# Designing a minibinder against a MoaD/ThiS family protein

The target was a MoaD/ThiS family protein from a Peptococcaceae bacterium.

Target sequence: MKVLVKFFVFDLPPGFADAELELPEGSVVKDVLDACLDLLEQRNVTMDVNELKTATVMVNNKWSDADDPVADGDTVSIIRPMDGG

Starting binder: QKEIDINLKDPKHPMLLSFATLLIVIYEELGEYEKAEELKKRYLTSEEVRKRYERDYKRYKESFKRQGFSLEELLNIAKVLYKRVEEEVENQ

Here is the predicted structure of the unmutated complex.
Amino acid sequence: MKVLVKFFVFDLPPGFADAELELPEGSVVKDVLDACLDLLEQRNVTMDVNELKTATVMVNNKWSDADDPVADGDTVSIIRPMDGG
Amino acid sequence: QKEIDINLKDPKHPMLLSFATLLIVIYEELGEYEKAEELKKRYLTSEEVRKRYERDYKRYKESFKRQGFSLEELLNIAKVLYKRVEEEVENQ
């Protein structure tokens, strides 16, 4: 299945805003975040892993938790926490 | 218009302030200045809170410029986040 990931309020390189991910059916938000980490490493993008793991995640504009499911065609929005935990 | 006493030692209050700041930035970019001013009057009640707001405001503006977000999409996200945290703070 395919999901579109959007990064908001991260210190990412210019033009690095969206990523399309291919994931197994039955994947959850945590799987999306893990795939994001792999993608960023493949593209040599430096990001604090703790910022990604503690970010606020929305699936189709619904605040979601790490165990919440994602489906084909979903948009997963990841918002950087301004005050890290 | 109710003012909110922000306690920066309560974990939820900095989060509420951050999402309110995000909404302020978005509303100003969209020309919705009355909505932005309402939020400012509600939250920016002390110098300590204003300093944190100004830091976050600048970071949001820089992020918008660098990443070219869809303001309409970000507004929808910010409203959901702000509403959820506001309700949690008001319910204790």

Nothing was measured in the laboratory: all structures and outcomes here are computer predictions.

## A binder loop and the patch around target Phe8 and Met58

The binder edit Asn7Asp was predicted to leave binding essentially unchanged. Neither the amide nor the carboxylate at this loop position made steady contact with the target, and the starting design remained the parent.

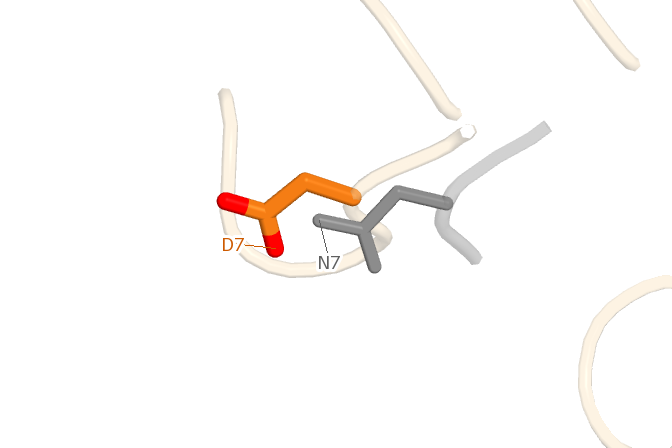
Asn7Asp, with no target residue near enough to draw; close-ups show old side chains in gray, new ones in orange and target residues in blue. Dashes in these pictures mark polar contacts in a single prediction; the text goes by what most predictions agree on, which may be fewer bonds.

Ile77Leu/Val80Ile, in helix 4, was predicted to boost binding and became the parent. Leu77 kept isoleucine's contacts with target Phe8, Met58 and Ile79 and also reached Asn61, while the larger Ile80 stayed against Met58. The pose shifted, bringing binder Phe69, Glu73 and Leu74 against target Val9, Phe8 and Ile79, respectively. The reshaped pair probably fitted this hydrophobic patch better, though neither edit was tested alone.

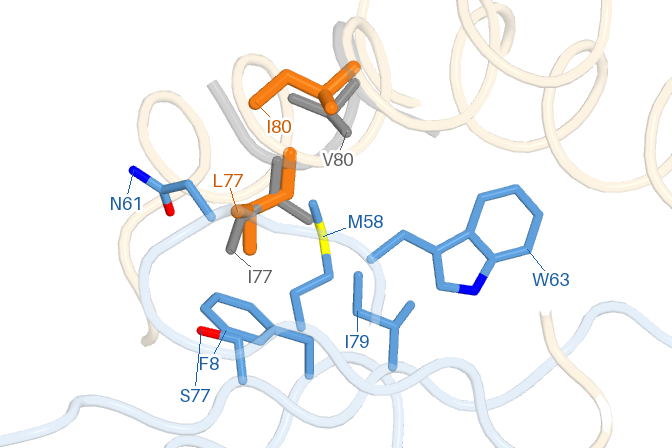
Ile77Leu/Val80Ile beside target Phe8, Met58, Asn61 and Ile79.

## Helices 1 and 3 and the target's tail

With Lys12Ile/Phe64Asn, predicted binding diminished sharply, and no reliable pose emerged. Neither Lys12 in helix 1 nor Phe64 in helix 3 had touched the target steadily, so lost contacts offered no explanation. Replacing a large hydrophobic ring with an amide may have disturbed the binder's own packing.

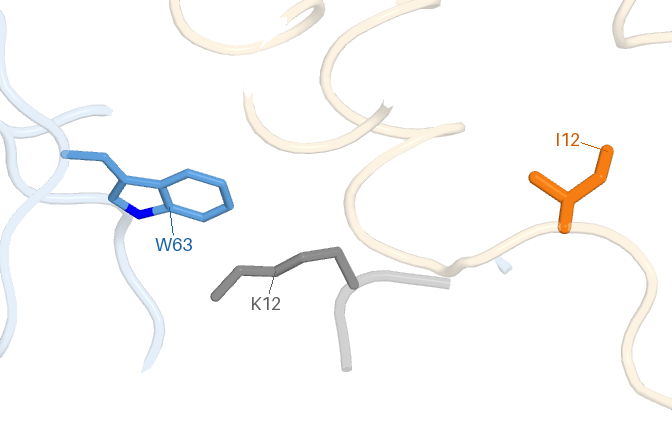
Lys12Ile near target Trp63, with the variant overlaid on the parent's pose.

Asp56Tyr, in helix 3, boosted predicted binding and was carried forward. Aspartate had rested against target Met82; tyrosine kept that contact and added a hydrogen bond to target Asp83. Elsewhere, binder Ser63 gained a hydrogen bond to the backbone of target Val9. An aromatic ring suits a methionine neighbor, and removing a negative charge near Asp83 may also have helped.

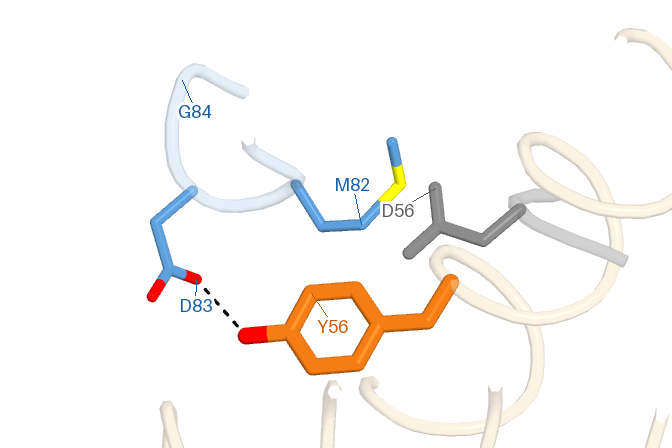
Asp56Tyr beside target Met82, Asp83 and Gly84.

## The hydrophobic face and its borders

Glu73Val/Leu81Tyr was predicted to diminish binding greatly, leaving no dependable pose. In the parent's helix 4, Glu73 formed a salt bridge with target Lys6 and lay against Phe8, while Leu81 contacted target Thr56, Met58 and Trp63. Valine could not supply the salt bridge, and tyrosine may have been too bulky; either could have been responsible.

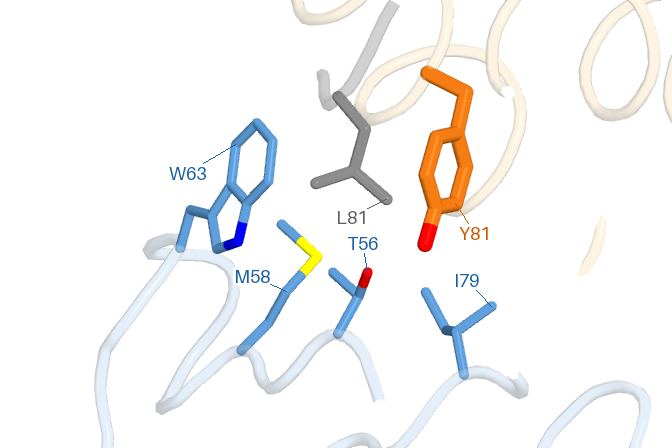
Leu81Tyr overlaid on the parent's pose, among target Thr56, Met58, Trp63 and Ile79.

Phe19Met/Leu74Ile diminished predicted binding. In helix 1, Phe19 had leaned on target Trp63, whereas methionine met Pro81. In helix 4, Ile74 kept target Phe8 but exchanged Val9 for Phe10. Binder Met15 also left Trp63, and binder Tyr60 and Ser63 lost Val9. New hydrogen bonds to the backbone of the target's tail apparently did not compensate.

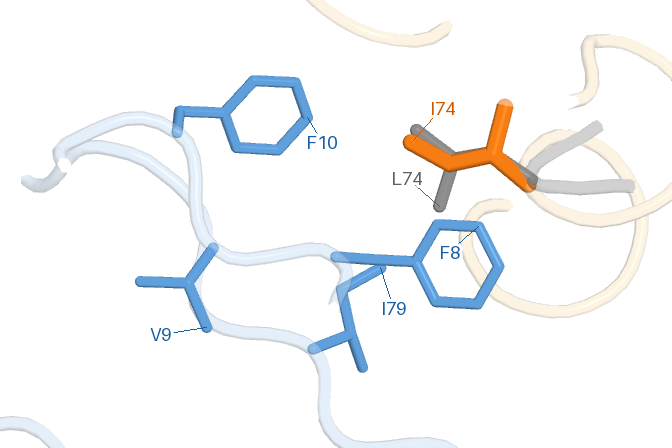
Leu74Ile beside target Phe8, Val9, Phe10 and Ile79.

Binding was also predicted to diminish with Leu22Ile/Arg59Tyr. Position 22, in helix 1, made no steady target contact with either side chain, and Tyr59, in helix 3, lay against target Met82 as arginine had. The losses came elsewhere, as binder Phe19 left target Trp63 and binder Ser63 left target Val9, suggesting an indirect effect on how the binder sat.

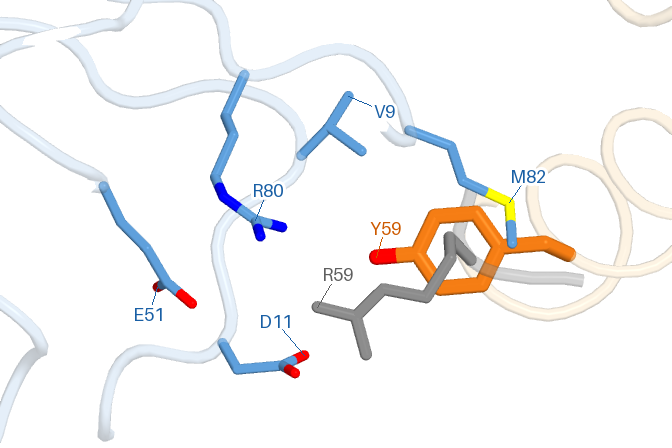
Arg59Tyr among target Asp11, Glu51, Arg80 and Met82.

Arg59Asp/Leu81Phe brought a steep decline in predicted binding. Asp59 still touched target Met82, and Phe81 added target Ile79 to leucine's contacts. However, binder Phe19, Phe69 and Leu77 lost target Trp63, Val9 and Asn61, respectively. The larger ring may have displaced its neighbors, and the charge reversal may have been unfavorable near the target's acidic residues.

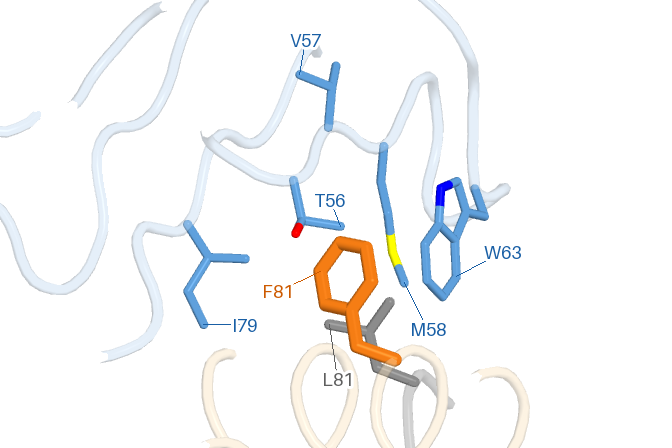
Leu81Phe against target Thr56, Met58, Trp63 and Ile79.

Ser18His/Leu77Glu was predicted to diminish binding severely, and the complex could not be modelled with confidence. Ser18, in helix 1, had only grazed target Met82, but Leu77 had sat amid target Phe8, Met58, Asn61 and Ile79. Burying a carboxylate in such mostly nonpolar surroundings is costly, making Glu77 the likelier cause.

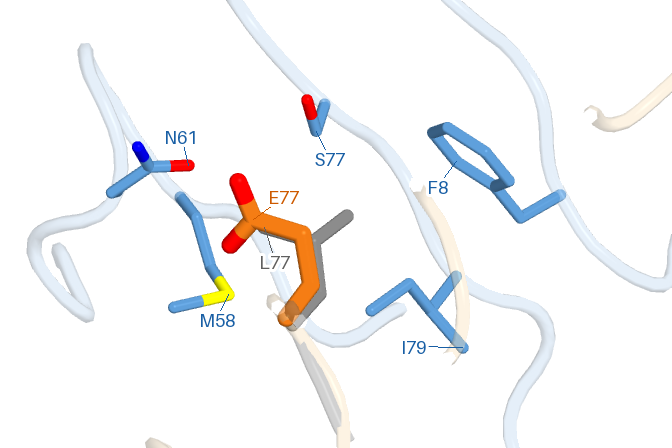
Leu77Glu overlaid on the parent's pose, among target Phe8, Met58, Asn61 and Ile79.

For Ser70Arg/Leu81Phe, predicted binding again diminished greatly. Loop position 70 merely brushed the target, at Phe8 before and Lys6 afterward. Phe81 added target Val57 and Ile79, yet binder Met15 and Phe19 lost target Trp63, and binder Tyr60 lost target Val9. Both Phe81 designs thus gained local contacts while losing others, consistent with crowding, although Arg70 also brought a like charge toward Lys6.

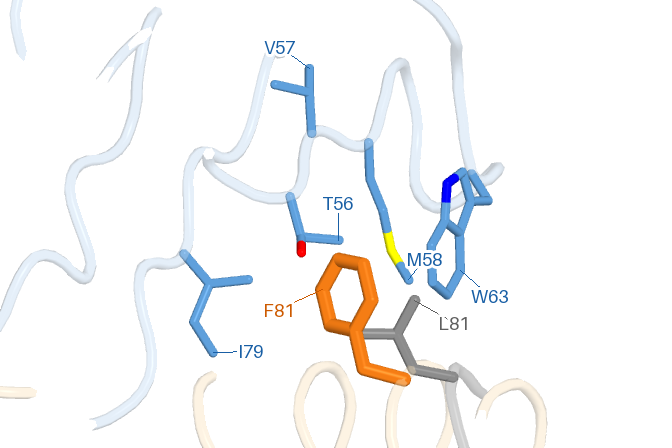
Leu81Phe with target Thr56, Val57, Met58, Trp63 and Ile79.

Leu77Thr/Leu81Arg was predicted to diminish binding drastically and gave no trustworthy pose. The two leucines had covered the target surface from Phe8 across Met58 to Trp63. A short polar side chain and a long charged one were presumably poor partners for that hydrophobic stretch.

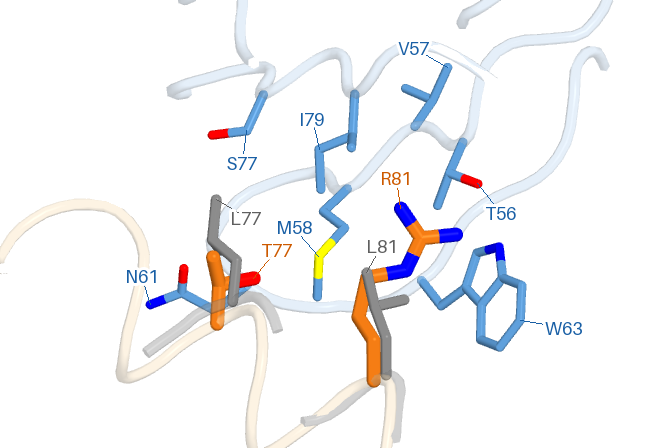
Leu77Thr/Leu81Arg overlaid on the parent's pose, near target Thr56, Met58, Trp63 and Ile79.

## The rim at target Val9, Trp63 and Asp83

Phe69Met/Val85Trp diminished predicted binding by a wide margin. In the loop before helix 4, Met69 kept target Phe8 but traded Val9 for Phe10. Within that helix, Val85 had nestled against target Trp63, which the much larger tryptophan scarcely reached. Binder Met15 and Phe19 lost Trp63 too, suggesting that the added bulk fitted poorly, though the two edits were not separated.

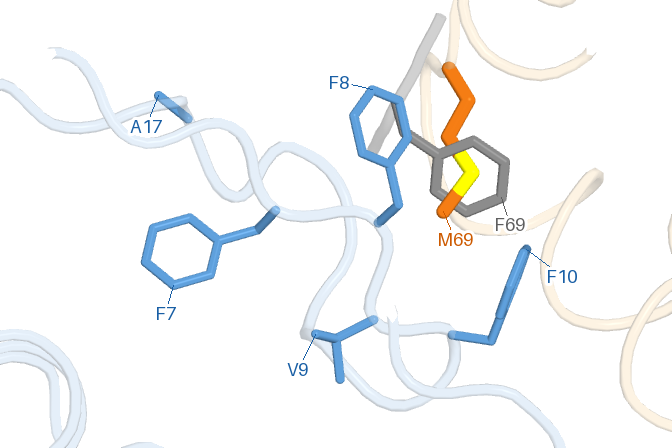
Phe69Met beside target Phe8, Val9 and Phe10.

Pro14Arg/Gly68Asn was predicted to boost binding and became the parent. Pro14, in helix 1, had hardly reached target Asp83, whereas arginine lay against it and formed a salt bridge. In the loop, Gly68 had skimmed target Ala17, and asparagine made no steady contact. The new charge pair was the most plausible source of the gain, though it was not isolated.

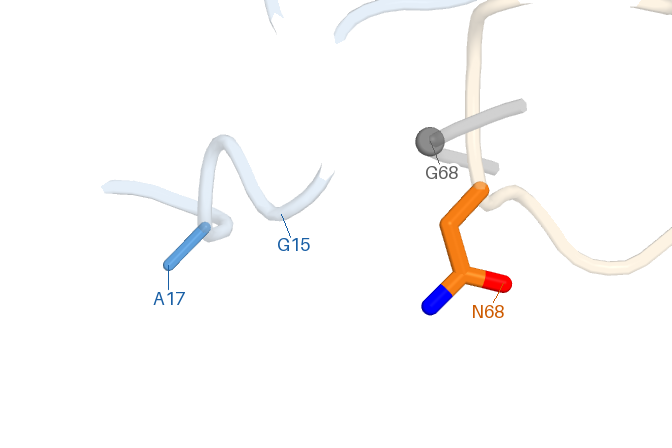
Gly68Asn near target Gly15 and Ala17.

Predicted binding diminished with Tyr53Phe/Phe69Tyr. Position 53, in helix 3, had no steady target contact before or after. Tyr69 retained target Phe8 and Val9 and added a hydrogen bond to the Val9 backbone, while binder Ser63 lost one to target Arg80. These small changes did not clearly explain the result.

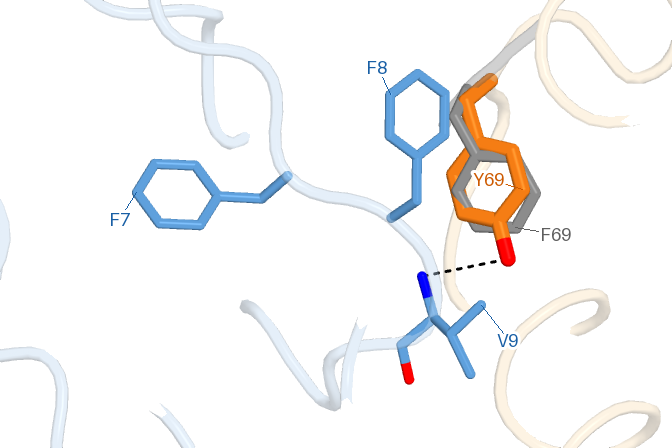
Phe69Tyr, made alongside Tyr53Phe, near target Phe7, Phe8 and Val9.

Phe69Tyr alone was predicted to make little difference to binding, and the parent was kept. The ring still lay against target Phe8 and Val9, this time without the hydrogen bond, and binder Ser63 lost its bonds to target Val9 and Arg80. Since tyrosine was tolerated, the preceding decline probably came from Tyr53Phe or from the combination.

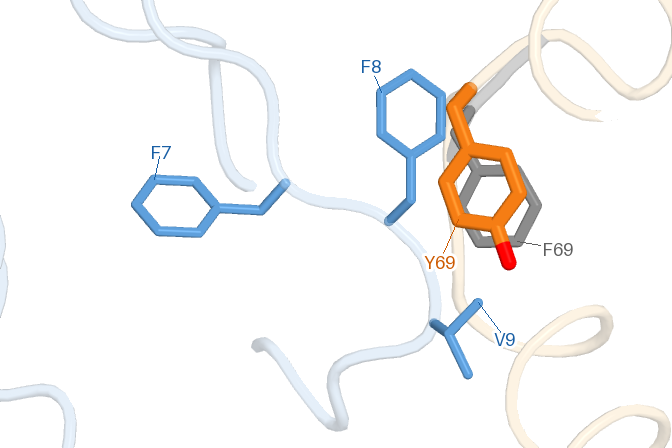
Phe69Tyr alone, beside target Phe7, Phe8 and Val9.

Tyr43Phe/Leu81Gly was predicted to boost binding and was carried forward. Position 43, in helix 2, made no steady target contact in either form. Glycine gave up most of leucine's packing, only brushing target Met58 and Trp63, and binder Met15 lost Trp63. However, binder Phe19 now reached target Thr56, Leu77 reached target Ser77, and Ile80 reached target Asn61. Removing the side chain may have let its neighbors settle closer, although Phe43 could also have contributed.

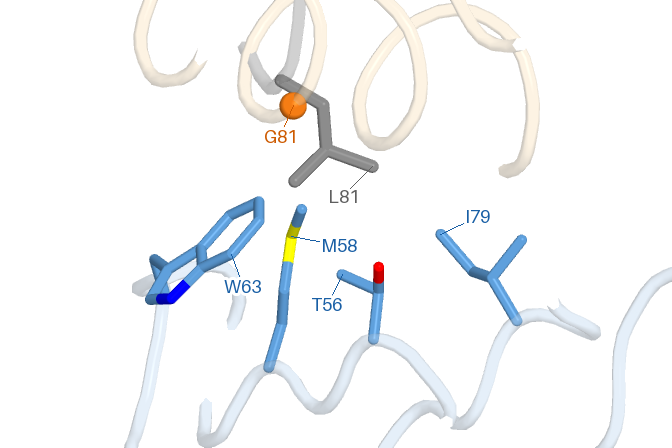
Leu81Gly facing target Thr56, Met58, Trp63 and Ile79.

## The interface as a whole

That design was the best overall, with a confidently modelled interface and predicted binding far above that of the start. It carried Pro14Arg/Tyr43Phe/Asp56Tyr/Gly68Asn/Ile77Leu/Val80Ile/Leu81Gly.

Final binder: QKEIDINLKDPKHRMLLSFATLLIVIYEELGEYEKAEELKKRFLTSEEVRKRYERYYKRYKESFKRQNFSLEELLNLAKIGYKRVEEEVENQ

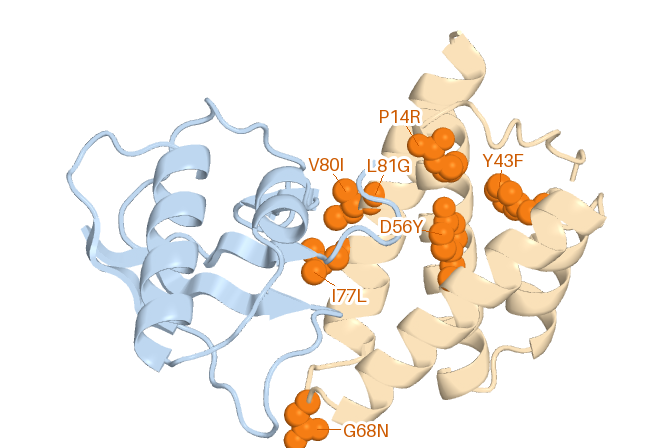
The final complex, with the target in pale blue, the binder in pale orange and side chains that differ from the start as orange spheres.

The predictions favored a close-fitting hydrophobic face over target Phe8, Met58, Trp63 and Ile79. Binder Leu74, Leu77 and Ile80 supplied aliphatic packing, with Phe19 and the compact Val85 against Trp63, and either phenylalanine or tyrosine at position 69 against Phe8. Position 81 appeared to need little or no side chain, although it was never edited alone.

Around this core, the models favored complementary polar groups. Binder Glu73 paired with target Lys6, and Arg59 with target Glu51. Binder Arg14 and Arg52 formed salt bridges with target Asp83, while Tyr56 hydrogen-bonded to it and covered Met82. Binder Ser63 and Gln67 bonded to the target backbone around Val9.

On the evidence of paired edits, the predictions argued against polar or charged residues at binder position 77, aromatic or charged bulk at 81, tryptophan at 85 and replacement of Arg59. They also favored caution with Tyr53 and Phe64, which made no steady target contact but may have supported the binder's fold.